Designing an antibody Fv against Stenotrophomonas SdhE

The surface of SdhE covered by this binder is made of helices and their adjoining loops. A stretch near the N terminus carries a tryptophan among many basic side chains, and a later, acidic segment lies alongside it. The target is the FAD assembly factor from Stenotrophomonas, and the binder is an antibody Fv with chains VH and VL.

Target sequence: MDEATELKRIRWRSRRGMRELDRLFDRYLDHAWATAPTAERAVFLRMLDCEDDKLWRWSMGYEECPDVELVALLRKIAAMPA

Starting design: VH: QVQLQESGPGLVKPSETLSLTCTVSGGSISDDSYYWGWIRQPPGKGLEWIGSIYHTEDTDYNPSLKSRVTISVDTSKNQFSLKMNSMTAADTAVYYCARLILRRDPKSSGVLLLYIDYWGQGTLVTVSS VL: QSALTQPPSVSGAPGQRVAISCTGSSANIGDDYGVHWYQQLPRTAPKLLIYGSNKRASGVPDRFSGSQSGTSASLVITGLQPEDEADYFCQSFDFIDDAVVFGTGTKVTVL

All structures and outcomes here come from prediction, and none has been measured. Binder residues are marked VH or VL, and residues without a chain label belong to the target. Numbering runs sequentially along each chain and follows no antibody scheme. Each design is made from the best one so far, called the baseline, and compared with it. The first baseline is the starting Fv, which the model cannot place on SdhE with confidence.

Design 1. VH R104S + VL Y33F is predicted to be neutral. The substitutions remove a positive charge from CDR-H3 and a hydroxyl from an aromatic ring in CDR-L1. The Fv has no reliable placement before or after, so there are no contacts to interpret, and the starting design remains the baseline.

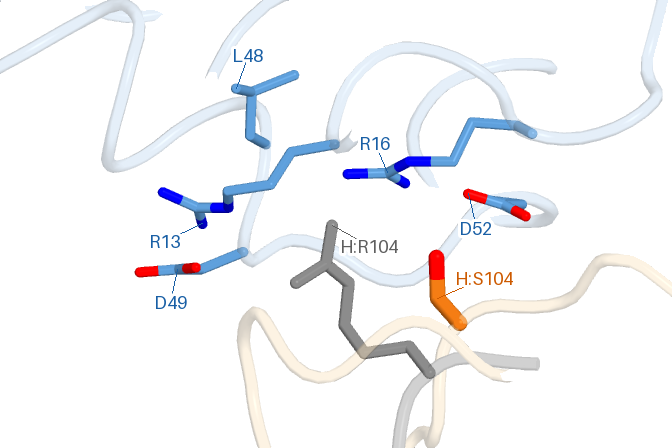
VH R104S near R13, R16, L48, D49 and D52, with the old side chain in gray, the new one in orange and target residues in blue. Here and below, any dashes link polar atoms that lie close in one sampled model; only those that persist from model to model count as bonds in the text.

Design 2. VL Y33T brings a large predicted gain. The Fv now takes up a defined position, with the new CDR-L1 threonine resting against W12. Neither tyrosine nor the phenylalanine of design 1 gives such a pose, which suggests that an aromatic ring here is too bulky and that a short, branched side chain leaves room for the target's indole. This design becomes the baseline.

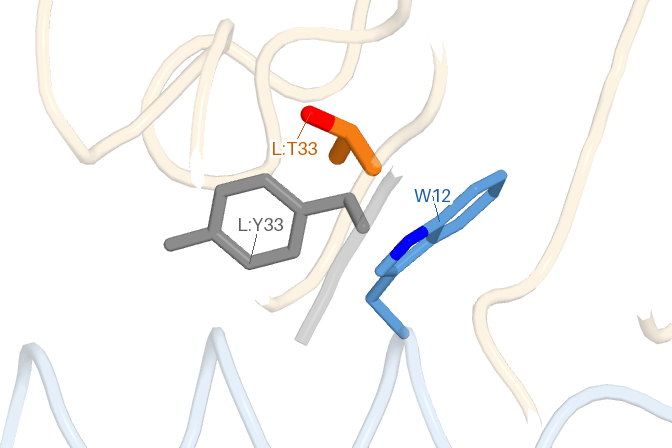
VL Y33T beside the target's W12.

Design 3. With VH G110R, predicted binding is essentially unchanged. The CDR-H3 glycine only grazes R13, whereas arginine puts a second positive charge close to it. Elsewhere, VH D60 gains a salt bridge to R15. Repulsion at one spot may offset attraction at the other, and the substitution is not kept.

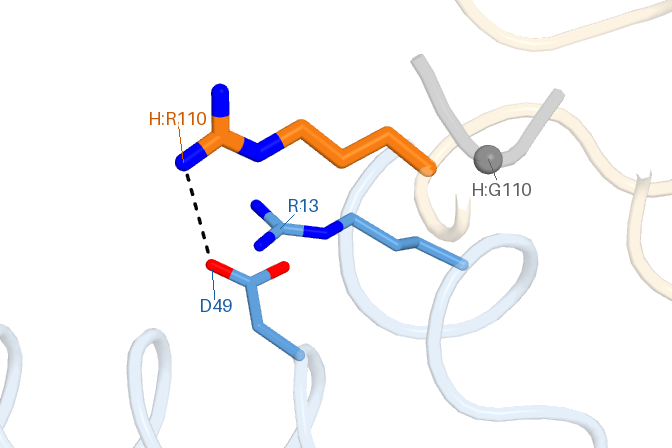
VH G110R with target residues R13 and D49.

Design 4. VH Y54R + VH L112I is predicted to be advantageous. In CDR-H2, a tyrosine that scarcely reaches G17 gives way to an arginine that hydrogen bonds to its backbone. In CDR-H3, leucine lies against W12 and R15, while isoleucine lies against W12 and R13. Nearby, VH L102 gains packing on R15 and R16, and VH R104 gains it on R16 while losing hydrogen bonds to the backbone of R13 and R15. The new polar contact, the rearranged packing or both could be responsible. The two substitutions enter the baseline together.

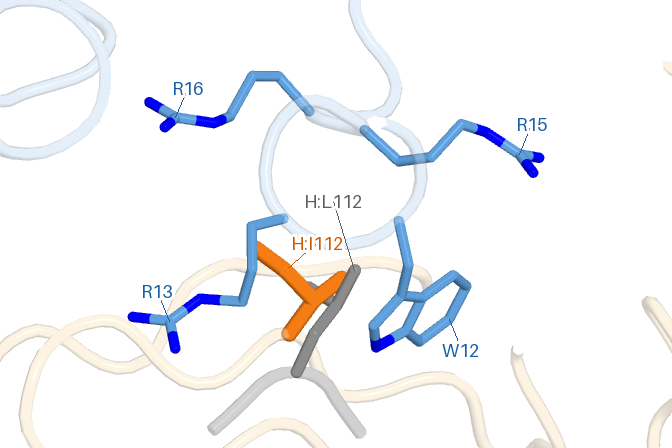
VH L112I among W12, R13, R15 and R16.

Design 5. After VL F95M + VL I96A, the Fv is far less likely to bind, by the model. In the baseline's CDR-L3, VL F95 covers K8, R9 and W12, while VL I96 touches T5 and hydrogen bonds through its backbone to K8. With methionine and alanine, no dependable pose remains. Losing a rigid ring and a branched side chain probably removes too much packing surface, though their shares cannot be separated. The baseline stands.

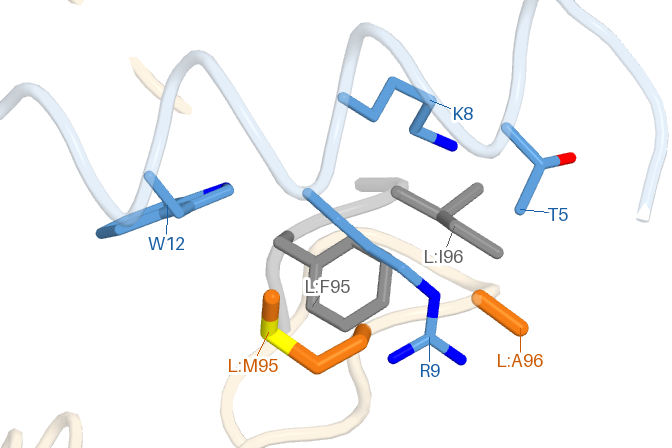
VL F95M + VL I96A with T5, K8, R9 and W12.

Design 6. VH I112D is predicted to be damaging. Isoleucine sits against W12 and R13, but aspartate finds no consistent partner, and the pose shifts. VH R54 loses its bond to G17 and ends up near the like charge of R19, and VH L102 comes away from R15 and R16. New contacts from VH R104 to the R16 backbone and from VH L113 to W12 apparently do not compensate. The position seems to need nonpolar surface despite the surrounding arginines, so isoleucine stays.

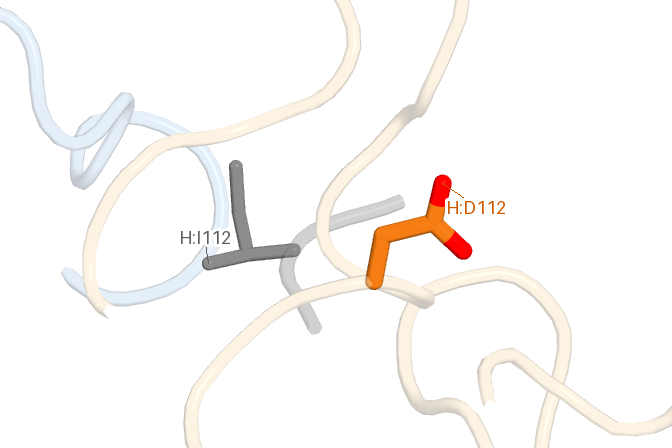
VH I112D, with the old binder laid onto the new pose and no target residue near enough to draw.

Design 7. VH T56Y + VH L102W is predicted to be tolerated, with no clear gain. Tyrosine in CDR-H2 rests on R19 as threonine does. Tryptophan in CDR-H3 contacts W12 and R15, where leucine contacts R15 and R16. Hydrogen bonds are lost from VH R104 to L48, and from the backbones of VH S109 and VH G110 to R13. Added ring surface may balance those losses, and neither substitution is retained.

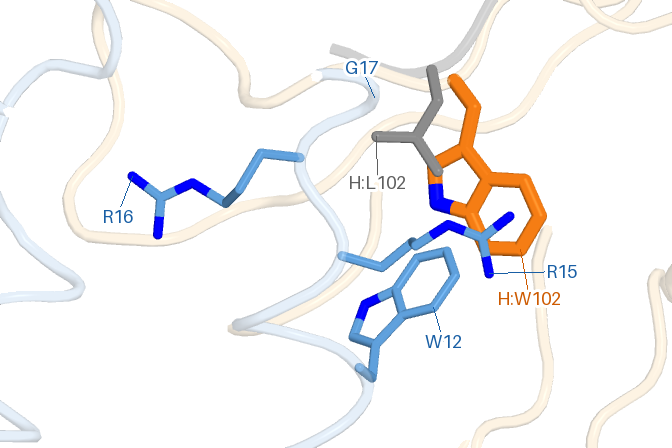
VH L102W alongside W12, R15, R16 and G17.

Design 8. Predicted binding is much weaker with VH L102E. Glutamate keeps contact with R15 and even forms a salt bridge to it, but gives up leucine's packing on R16. Although VH I112 also reaches R15, the contacts of VH R54 with G17, VH T56 with R19 and VH S109 with R13 disappear. Stripping water from a carboxylate is costly, and one inference is that the salt bridge cannot repay both that cost and the disturbance around it. Leucine remains.

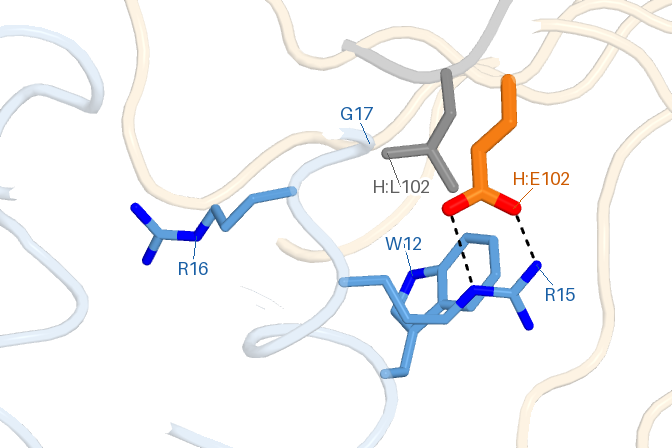
VH L102E with W12, R15, R16 and G17 of the target.

Design 9. VH R104Q is predicted to be beneficial. The CDR-H3 arginine touches R16 and D49 and bonds to the L48 backbone, but holds its charge close to that of R16. Glutamine instead hydrogen bonds to the backbone of C50 and D52 and lies against E51 and D52. Its neutral amide plausibly relieves the repulsion while suiting the exposed backbone. Contacts with R13 from VH S109, VH G110 and VL D32 are lost, while VH R54 gains a salt bridge to D22, VH S109 a bond to the D49 backbone and VH I112 packing on R16. This is the new baseline.

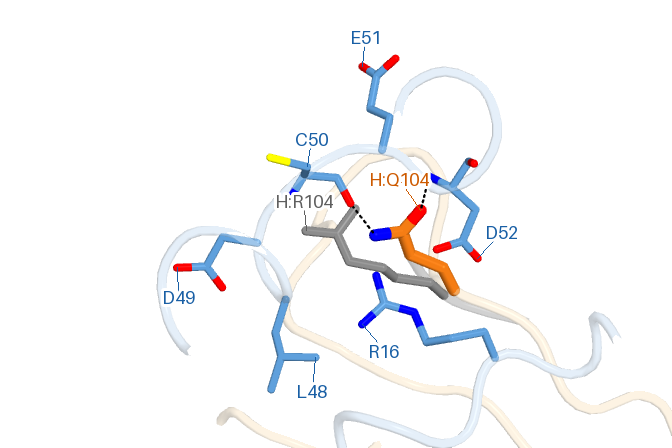
VH R104Q with R16 and the segment from L48 to D52.

Design 10. VH R54K makes little difference to predicted binding. Lysine keeps the positive charge but loses the salt bridge to D22 and only brushes G17, while VH Y35 picks up a hydrogen bond to R15. Either that bond compensates or the bridge contributes little. The baseline keeps arginine.

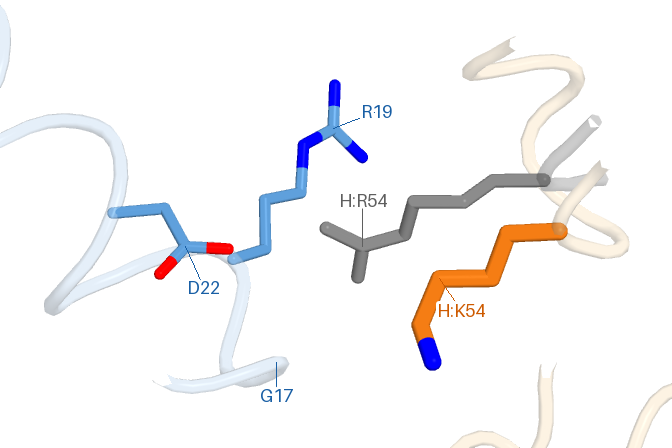
VH R54K near G17, R19 and D22.

Design 11. VH Q104R + VL F93T produces a large predicted loss. The restored arginine trades glutamine's bonds to C50 and D52 for a bond to the L48 backbone and a salt bridge to D49, and again sits close to R16. The earlier R13 contacts return, but VH D60 loses a salt bridge to R15, VH S109 its bond to D49 and VH I112 its packing on R16. In CDR-L3, threonine still touches W12, though it offers less surface than phenylalanine. Design 9 implies that the reversion explains some of the loss, and the missing ring may add to it. Both substitutions are dropped.

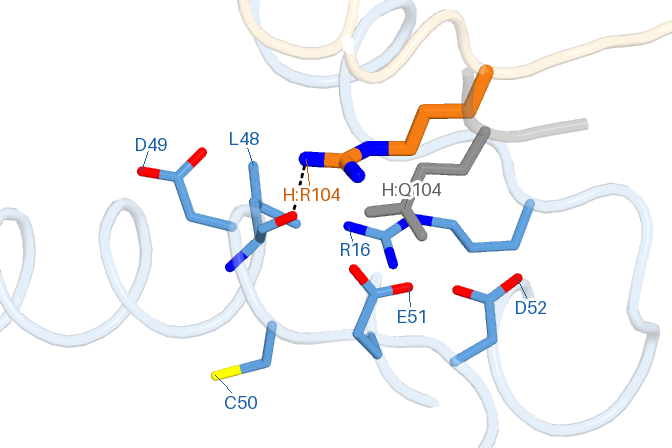
VH Q104R with R16, L48, D49, C50, E51 and D52.

Design 12. Predicted binding is stronger with VL D32T + VL F95W. In CDR-L1, threonine gives up aspartate's salt bridge to R9, but keeps the packing on R9 and the backbone hydrogen bond to W12, and adds contact with R13. Neighbouring VL D31 takes over the bridge. In CDR-L3, tryptophan covers K8, R9 and W12 as phenylalanine does and extends to M1 and T5, while VH L114 loses contact with W12. Broader coverage of the N-terminal helix is a reasonable explanation, but neither substitution is tested alone. Both are carried forward.

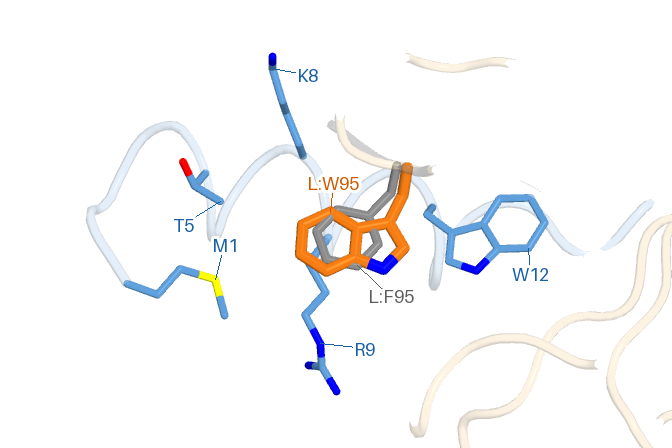
VL F95W with M1, T5, K8, R9 and W12.

Design 13. VH L102F + VL D98W is predicted to be strongly deleterious. Leucine now spans R15, R16 and G17, whereas phenylalanine contacts W12 and R15. In CDR-L3, an aspartate at the fringe of R15 becomes a tryptophan against R11 and W12, and VL I96 loses its backbone bond to K8. Since design 7 accommodates an aromatic ring at VH 102, the trouble may lie in the VL substitution or in two new rings crowding W12. The baseline is unchanged.

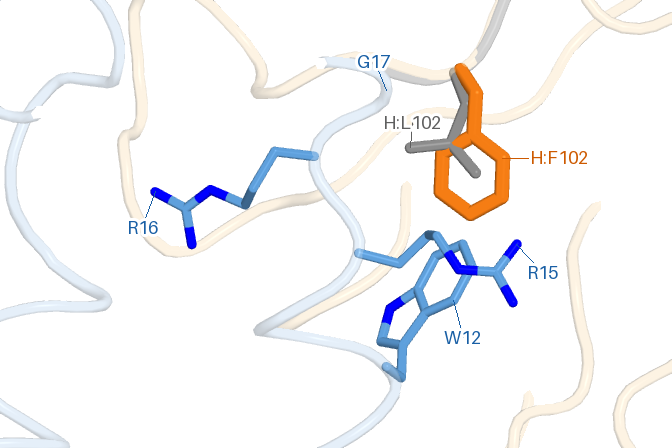
VH L102F next to W12, R15, R16 and G17.

Design 14. With VL T32V + VL I96V, the Fv is about as likely to bind as the baseline, by the model. Valine at VL 32 resembles threonine in shape, preserves its contacts and adds packing on W12, so the hydroxyl appears dispensable. Valine at VL 96 no longer reaches T5 but keeps the backbone bond to K8. These small differences may cancel, and the pair is not adopted.

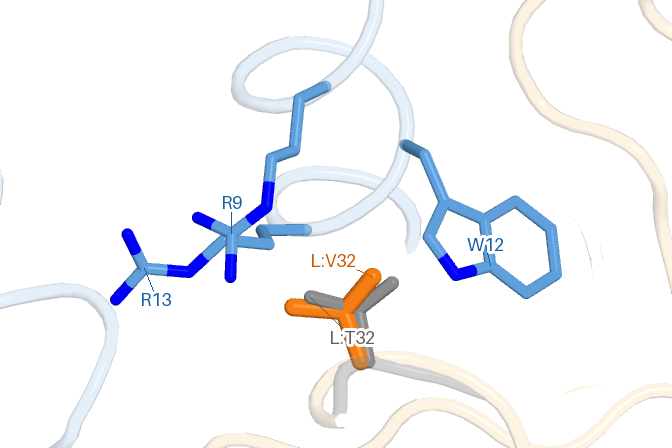
VL T32V with R9, W12 and R13.

Design 15. VH Y35S + VL F93W leads to a large predicted loss. The CDR-H1 tyrosine has only glancing contact with R15 and D22, and serine has no stable target contact. At VL 93, tryptophan lies against W12 just as phenylalanine does. The contacts do not explain so large an effect. The tyrosine might support the neighbouring loops, or the bigger ring might fit poorly. Neither substitution is kept.

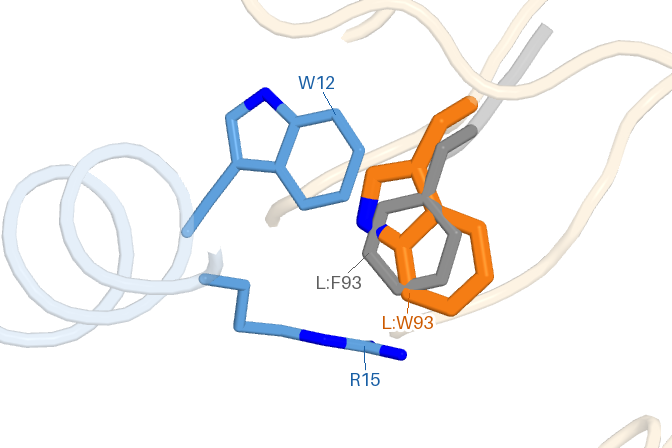
VL F93W beside W12 and R15.

Design 16. VH S109A is predicted to be neutral. In the current baseline this CDR-H3 serine makes only marginal contact with D49, and alanine packs against the same residue. The hydroxyl seems to contribute little in this setting, and serine is left in place.

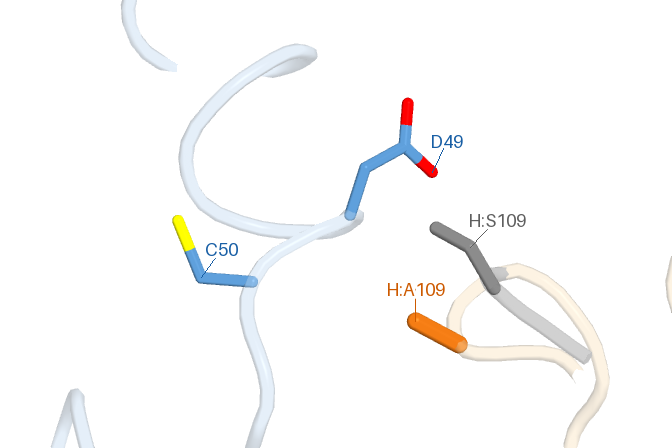
VH S109A near D49 and C50.

The best design overall is design 12, which carries VH Y54R + VH R104Q + VH L112I + VL D32T + VL Y33T + VL F95W. Its predicted binding is far stronger than that of the starting Fv, and its interface is modelled with confidence.

Final design: VH: QVQLQESGPGLVKPSETLSLTCTVSGGSISDDSYYWGWIRQPPGKGLEWIGSIRHTEDTDYNPSLKSRVTISVDTSKNQFSLKMNSMTAADTAVYYCARLILRQDPKSSGVILLYIDYWGQGTLVTVSS VL: QSALTQPPSVSGAPGQRVAISCTGSSANIGDTTGVHWYQQLPRTAPKLLIYGSNKRASGVPDRFSGSQSGTSASLVITGLQPEDEADYFCQSFDWIDDAVVFGTGTKVTVL

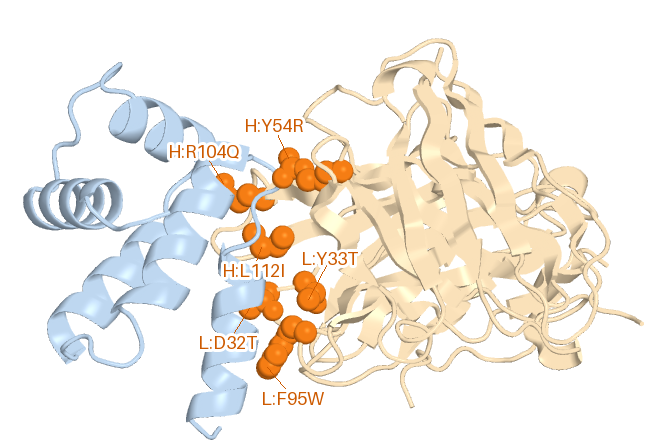
The whole final complex, with SdhE in pale blue, the Fv in pale orange and the side chains that differ from the start as orange spheres.

Against this target, the predictions favor a binder that fits closely around W12 and along its helix. That means a small side chain such as threonine at VL 33, the clearest single improvement, and a branched nonpolar one at VH 112. On the evidence of paired substitutions, they also favor phenylalanine at VL 93, a large aromatic at VL 95, and compact branched residues at VL 32 and VL 96, whose backbones bond to W12 and K8.

Across the target's loops, the predictions favor leucine at VH 102 lying along R15 to G17, and neutral glutamine at VH 104 bonding to the backbone of C50 and D52. VH T56 rests on R19, and salt bridges join VL D31 to R9, VH D60 to R15 and VH R54 to D22, although the last appears replaceable.

The predictions argue against an aromatic at VL 33, arginine at VH 104, trimming VL 95 and VL 96 together, and adding rings at VH 102 and VL 98 together. They also disfavor acids at VH 102 and VH 112. Although this surface is rich in arginine, those long side chains offer packing surface as well as charge, and at these two positions the modelled binder does better meeting them with nonpolar residues.